The binder covered a patch of a Nudix hydrolase domain-containing protein where loops, strands and helices met. This surface mixed nonpolar side chains and histidines with exposed backbone, charged residues and an acidic loop.

Target sequence: MSPNKACPLVLSSIPGTHILLFRHPLAGVQLVKGTIEAGETPAQAALRELSEESGIDAASVVSDLGCWDAEHLNQIWSFQLCDTQALLPEQWTHQTQDDHGHAFSFFWAPLDDLPYADCHPVFRRALRYLTTLLAAQGYVLAHDKRITKPAVKRQHADT

Starting minibinder, 73 residues: VDEVLETAREFRRYLRLTRRDARALLEASRRSKRAFHRERDRIAERVPPEFKQEFYFYLSDPDLEFLEALVRD

Predicted structure:
């Protein structure tokens, strides 16, 4: 199964695993994703898309989590787990060069309380798959709201 | 099953895309991502409000195969 889309995943932990998502102002909550271009590996495409869509430039791929058949327009998504060198904010906005009319709002979501209702069904299926995949690899699911992210660049969202 | 073609036909019908609009999107995509986004946003003004989220979901990162399918009937 040869992928045509790359998805960089950025996780934070302590006390539970949170995943970086963004809100597209018109399309809802998404993972960073983009087309793997000619001459790119999936890892290279994932890092390029992460930089382009989120502004995160100091990252590396630490694990290839495999491919997923999205059952959507012949898309096969490659999930690439990334590690960032810099502290990341709890939330931020990034305006892409390719989508000048729209700013993406980045935030952290706990894997056991993902905002499924705000996702298109394809992203909902992707996130359900990812929770299963990450749990099988030993990532902790957290539901206790008193637990915060002290050393990683995320906090609970403001009320 | 050619689900890309079926999906493209349904997308055009529900979102009231003309074949002319579909061709404009395909041609703009061949020029640049910026040209594509400009054309997409122009067309979006005619998309019913309840369908704008789906419109932008499909056209935020379209494959060439999908854009080519939009032109066909």
């Amino acid at each position: 199964m040869s992928p045509n889309k790359a998805c960089p995943l950025v996780l934070s932990s302590i006390p539970g695993t949170h995943i970086l998502l963004f809100r597209h102002p018109l399309a809802g909550v998404q993972l960073v994703k983009g087309t793997i271009e000619a001459g790119e590996t999936p890892a290279q495409a994932a890092l390029r898309e992460l930089s382009e869509e989120s502004g995160i430039d100091a990252a590396s791929v630490v694990s290839d989590l495999g491919c997923w058949d999205a059952e959507h327009l012949n898309q096969i998504w490659s999930f690439q787990l990334c590690d960032t060198q810099a502290l990341l904010p709890e939330q931020w906005t990034h305006q892409t060069q390719d989508d000048h009319g729209h700013a993406f709002s980045f935030f952290w979501a706990p894997l056991d309380d993902l905002p499924y209702a705000d996702c298109h069904p394809v992203f909902r299926r992707a996130l359900r798959y990812l929770t299963t995949l990450l749990a099988a690899q030993g990532y902790v699911l957290a539901h206790d709201k008193r637990i915060t992210k002290p050393a990683v660049k995320r906090q609970h969202a403001d009320t | 099953v050619d689900e890309v073609l079926e999906t493209a036909r349904e997308f055009r019908r529900y979102l009231r895309l003309t074949r002319r609009d579909a061709r404009a999107l395909l041609e703009a995509s061949r020029r640049s991502k910026r040209a594509f986004h400009r054309e997409r946003d122009r067309i979006a003004e005619r998309v019913p409000p309840e369908f704008k989220q789906e419109f932008y979901f499909y056209l935020s990162d379209p494959d060439l195969e999908f854009l080519e399918a939009l032109v066909r009937d």

Every structure and every effect on binding described here came from computation rather than experiment. Each design was made from the template, meaning the best design up to that point, and all replacements were in the binder.

## Design 1: D61M

Binder D61, in a loop, formed salt bridges with target K5 and K33, hydrogen-bonded to K5 and T35, and rested against G34. With D61M in place, predicted binding fell sharply. No reliable bound arrangement emerged. Methionine has neither the charge nor the hydrogen-bonding oxygens of aspartate, so it probably could not satisfy this polar site.

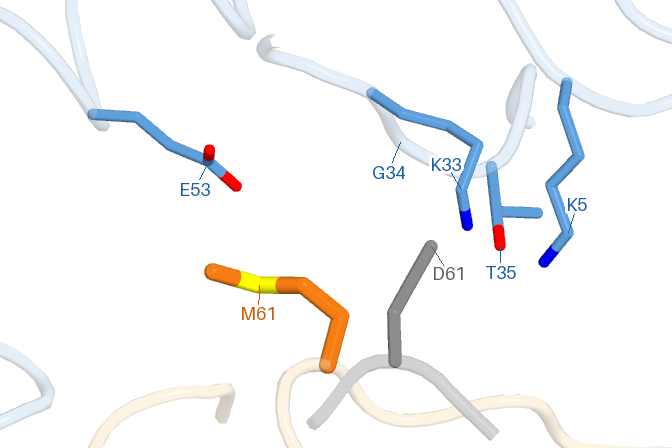
D61M near target K5, K33, G34 and T35, with the old side chain gray, the new one orange and target residues blue. In every panel, a dashed line is a polar contact in that particular model; only those that persist from model to model count as bonds in the text.

## Design 2: H37R/E54I/S60G

Binder H37 in helix 3 hydrogen-bonded to the backbone of target D98, and binder E54 in helix 4 to target H120. The binder's loop residue S60 had no lasting contact. The computed binding outlook was strongly negative. The binder could not be placed with confidence, and although losing either hydrogen bond might have mattered, no single replacement could be blamed.

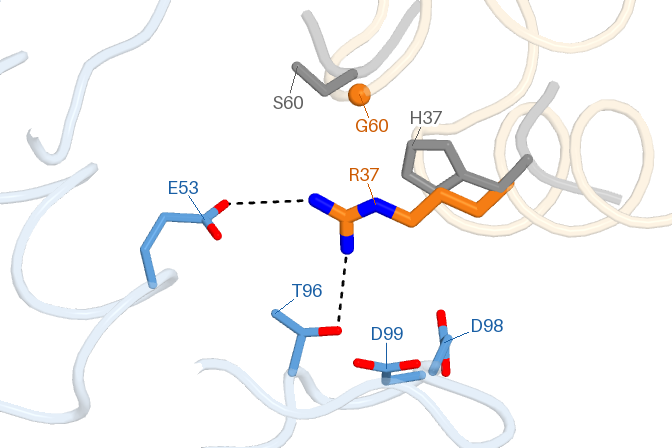
H37R and S60G, with target E53, T96, D98 and D99.

## Design 3: V1I/H37N/F57I

At the binder's N terminus, V1 had no regular partner, while H37 lay against target D98. Binder F57 in helix 4 contacted target H72, H120, V122 and F123. Upon V1I/H37N/F57I, the complex was predicted to form far more readily, and this design became the template.

I1 grazed target N74, N37 kept the hydrogen bond to the D98 backbone, and I57 nestled against target A27, H120 and F123. Binder D61 lost its salt bridge to target K5 and came near the like-charged E49. A compact, branched side chain may have suited position 57 better than a ring, but the gain belonged to the three replacements together.

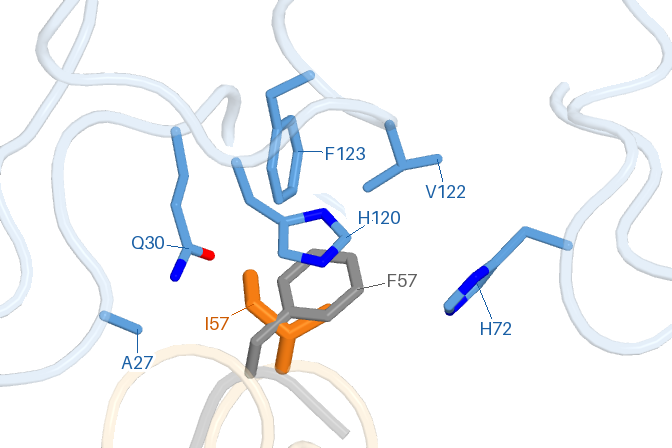
F57I among target A27, H72, H120, V122 and F123.

## Design 4: E54Q

Binder E54 still hydrogen-bonded to target H120. With E54Q in place, modelled binding dropped steeply. Q54 kept that bond, so the contacts alone did not explain the loss. Glutamine is nearly the same shape as glutamate but neutral, which suggested that the negative charge mattered.

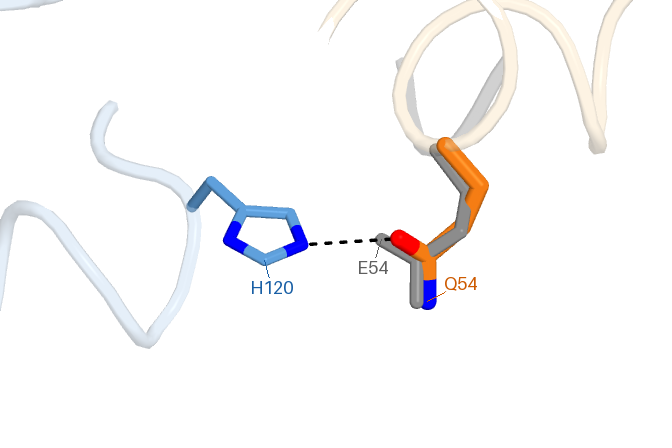
E54Q beside target H120.

## Design 5: Y58M/E65D/F66Y

Binder Y58 in helix 4 leaned on target H72 and L73. In helix 5, E65 brushed target N74 and F66 pressed against L73. The predicted outlook for binding was much poorer.

M58 only skimmed target L73, Y66 lightly touched L73 and N74, and D65 held no contact. Elsewhere, the salt bridge with target K5 passed from binder D63 to D61, among other shifts. Looser nonpolar packing around target L73 was a plausible cost of the combination.

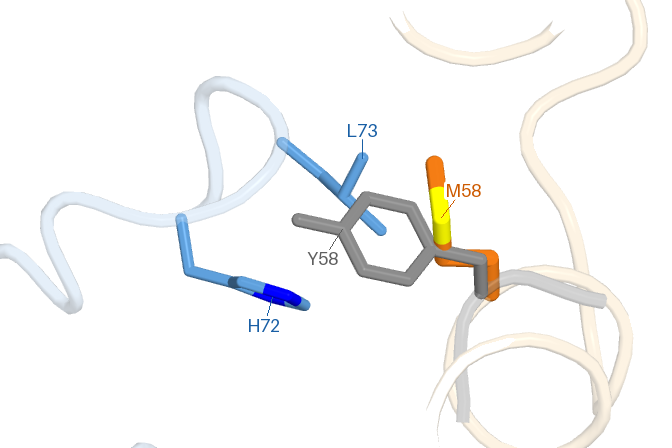
Y58M next to target H72 and L73.

## Design 6: D63T

The binder's loop residue D63 formed a salt bridge with target K5. Upon D63T, the modelled complex formed less readily. T63 found no steady partner, so the replacement apparently gave up a charge pair and supplied nothing in return.

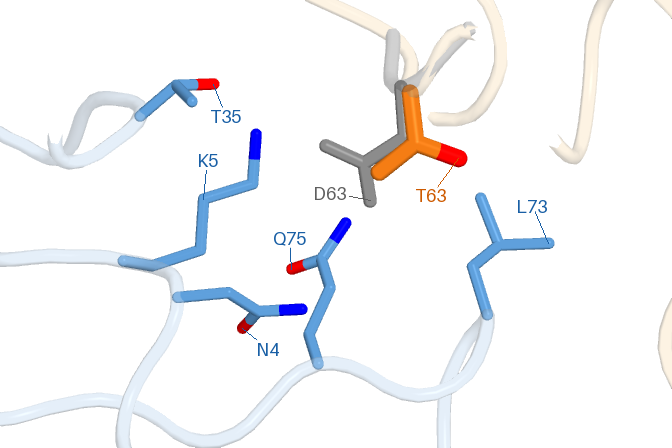
D63T with target N4, K5 and Q75.

## Design 7: E3D

Binder E3 in helix 1 made only glancing contact with target N74. With E3D in place, predicted binding stayed about level, and the template was kept. The shorter D3 lost that touch, which had probably contributed little.

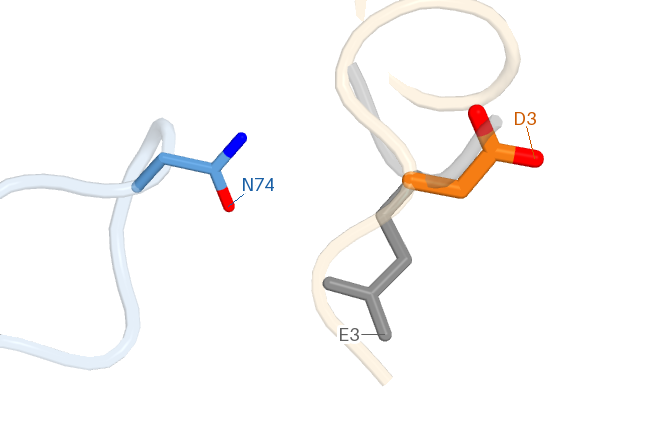
E3D near target N74.

## Design 8: V4L/I57M/F66M

Binder V4 in helix 1 sat against target N74, I57 against target A27, H120 and F123, and F66 against target L73. The computed binding outlook was very unfavorable. No dependable model of the complex resulted. All three positions stayed nonpolar, which hinted that side-chain shape mattered at one or more of them.

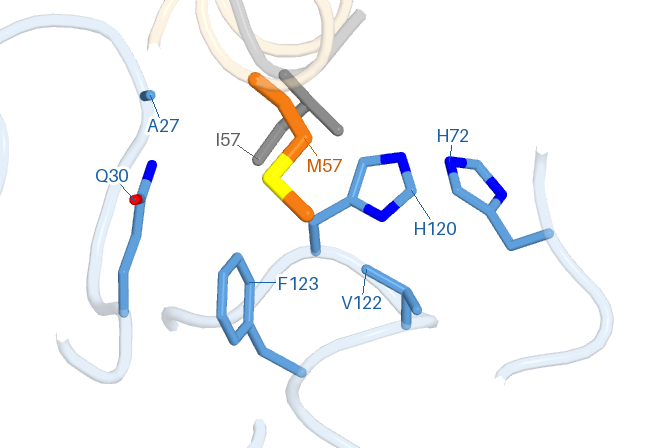
I57M among target A27, H120 and F123.

## Design 9: R34L/Q53L/E65M

Binder R34 in helix 3 hydrogen-bonded to the backbone of target Q97. Binder Q53 in helix 4 did likewise with target A27 and also touched H120, while binder E65 just reached target N74. Upon these replacements, the complex was expected to form far less readily. Its geometry was left uncertain. Leucine side chains cannot hydrogen-bond, so the lost links to the target backbone were possible causes, though neither was tested alone.

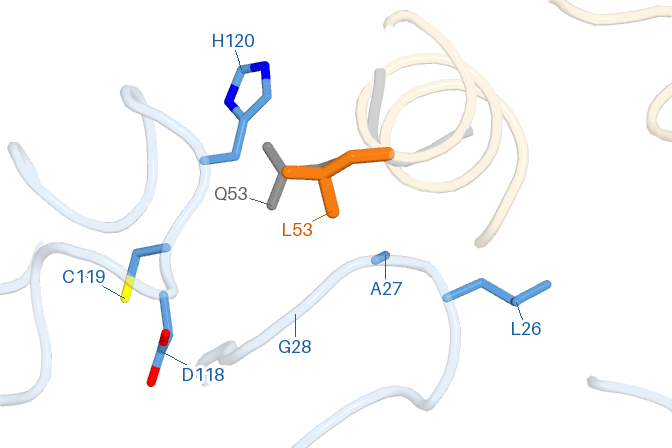
Q53L with target L26, A27, G28 and H120.

## Design 10: I1M/D41P/K52R

Binder I1 and K52, the latter in helix 4, lightly touched target N74 and L26 respectively. Binder D41 in helix 3 lay near the similarly charged target D99. With I1M/D41P/K52R in place, computed binding fell a long way.

None of the new residues held a contact, and binder K33 and N37 lost their hold on target D98. Proline lacks the backbone NH that a helix relies on, so it may have distorted helix 3, outweighing any relief from charge repulsion.

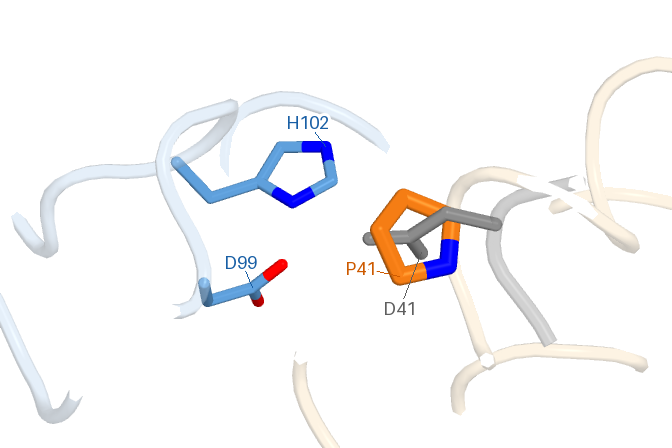
D41P near target D99 and H102.

## Design 11: E54H

The template's E54 offered a carboxylate to target H120. The modelled binding outlook for E54H was strongly negative. H54 made only marginal contact with that histidine. As with glutamine, removal of the negative charge was a likely cause, here joined by loss of the hydrogen bond.

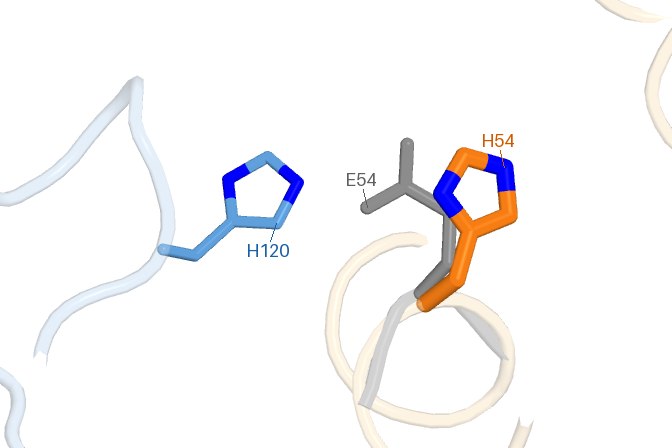
E54H beside target H120.

## Design 12: D63L

Binder D63 remained paired with target K5. Upon D63L, the complex was predicted to form more readily, and this design became the template.

L63 settled against target N4, K5 and Q75. Binder K33 also gained a salt bridge to target E49, and new hydrogen bonds joined the binder's D61 backbone to target T35 and its E65 to target N74. Polar residues such as lysine and glutamine have hydrocarbon stretches, and leucine, unlike threonine, was probably large enough to pack against them and repay the lost charge pair.

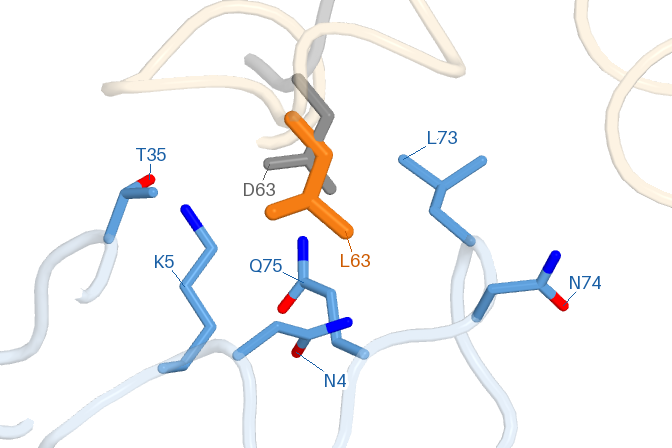
D63L with target N4, K5, T35, N74 and Q75.

## Design 13: R40M

Binder R40 in helix 3 formed a salt bridge with target D99. With R40M in place, predicted binding fell. M40 had no stable contact, and binder K33 and N37 let go of target D98. Binder R38 took up a salt bridge to D99, but this and other new contacts did not compensate, suggesting that R40 had helped align the helix with the acidic loop.

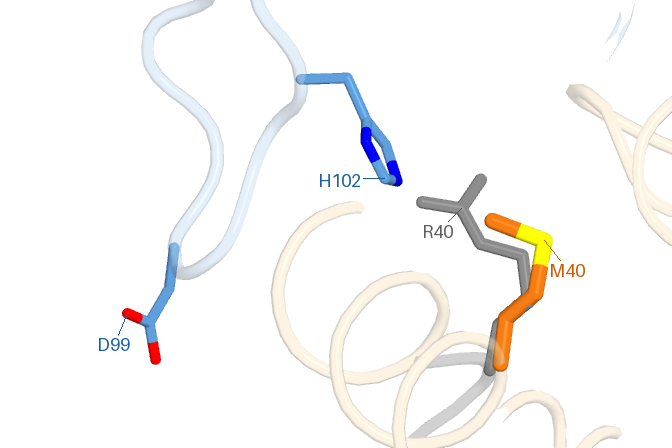
R40M near target D99 and H102.

## Design 14: K52Q

Binder K52 only grazed target L26. The computed binding outlook for K52Q was roughly neutral, so the template stayed. Q52 touched L26 just as lightly, and binder N37 added packing against target D98. The positive charge at this peripheral position seemed dispensable.

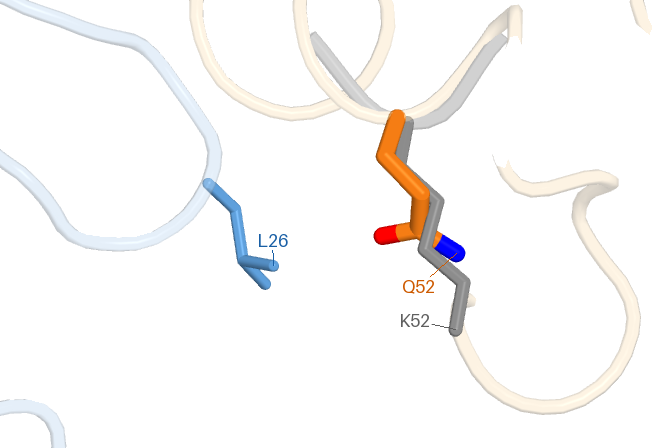
K52Q beside target L26.

## Design 15: L63S

Binder L63 rested on target N4, K5 and Q75. Upon L63S, the modelled complex formed less readily. S63 kept none of these contacts, binder K33 lost its salt bridges to target E49 and E52, and binder V4 left target L73. Like threonine, serine seemed too small to pack here and had no charge to offer instead.

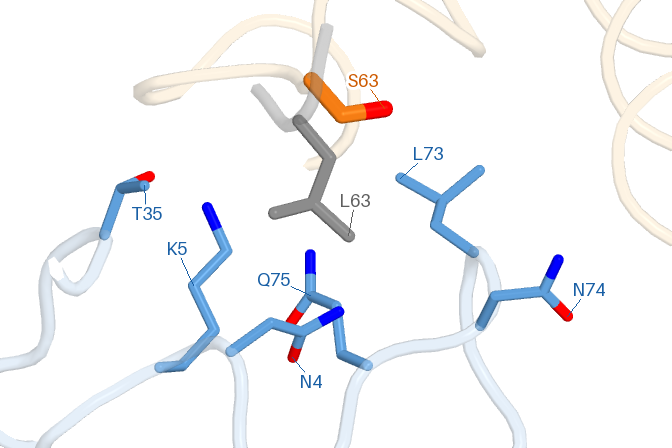
L63S with target N4, K5, L73 and Q75.

## Design 16: D61A

Binder D61 now hydrogen-bonded to target K5 and T35, despite lying near the negative E49. With D61A in place, computed binding dropped sharply. No trustworthy placement was found. Since neither alanine nor the larger methionine could stand in, the site probably depended on the polar interactions of the carboxylate, particularly with target T35.

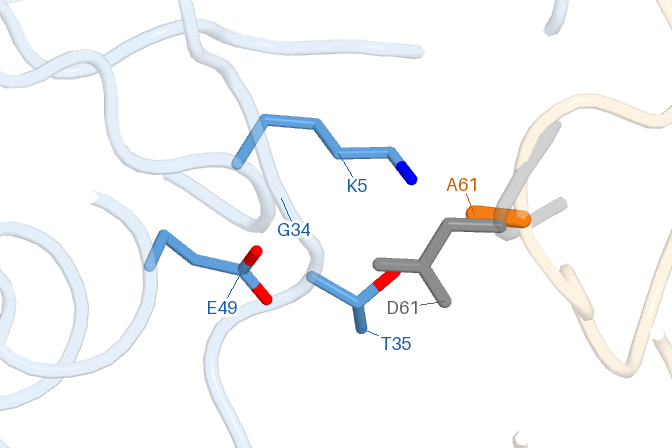
D61A laid onto the earlier design's pose, with target K5, G34, T35 and E49.

## Design 17: K33I

Binder K33 in helix 3 formed salt bridges with target E49 and E52, lay against D98 and sat near the positive R48. The predicted binding outlook for K33I was strongly negative. The bound arrangement could not be modelled reliably. Isoleucine cannot pair with the two glutamates, whose attraction had probably outweighed the repulsion from target R48.

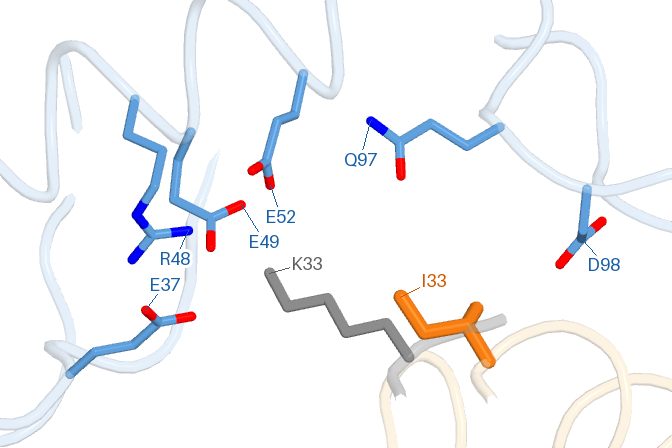
K33I among target R48, E49, E52 and D98.

## The resulting binder

The best overall was design 12, which carried V1I/H37N/F57I/D63L. It was predicted to bind far better than the starting design, and its interface was modelled with confidence.

Final sequence: IDEVLETAREFRRYLRLTRRDARALLEASRRSKRAFNRERDRIAERVPPEFKQEFYIYLSDPLLEFLEALVRD

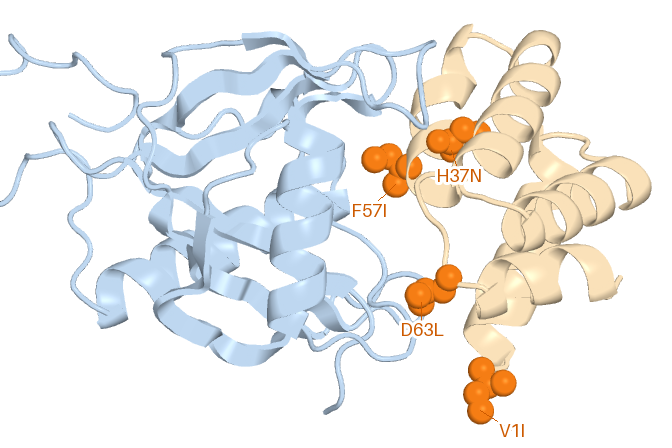
The whole final complex, with the target pale blue, the binder pale orange and the side chains that differ from the start as orange spheres.

The predictions favored a binder with several charged anchors, each supported by single replacements: aspartate at 61 for target T35, glutamate at 54 for target H120, lysine at 33 for target E49 and E52, and, less strongly, arginine at 40 for target D99. At binder position 63, they preferred leucine packing to an aspartate salt bridge, and small polar side chains fared poorly.

Evidence from combined replacements was less direct. It favored isoleucine at 57 against target A27, H120 and F123, binder Y58 and F66 around target L73, and side chains at binder positions 34, 37 and 53 that could hydrogen-bond to the target backbone. Binder positions 3 and 52 tolerated mild changes. The predictions argued against neutralizing the anchors and, more tentatively, against proline in helix 3 or flexible methionine in place of well-fitted branched and aromatic side chains.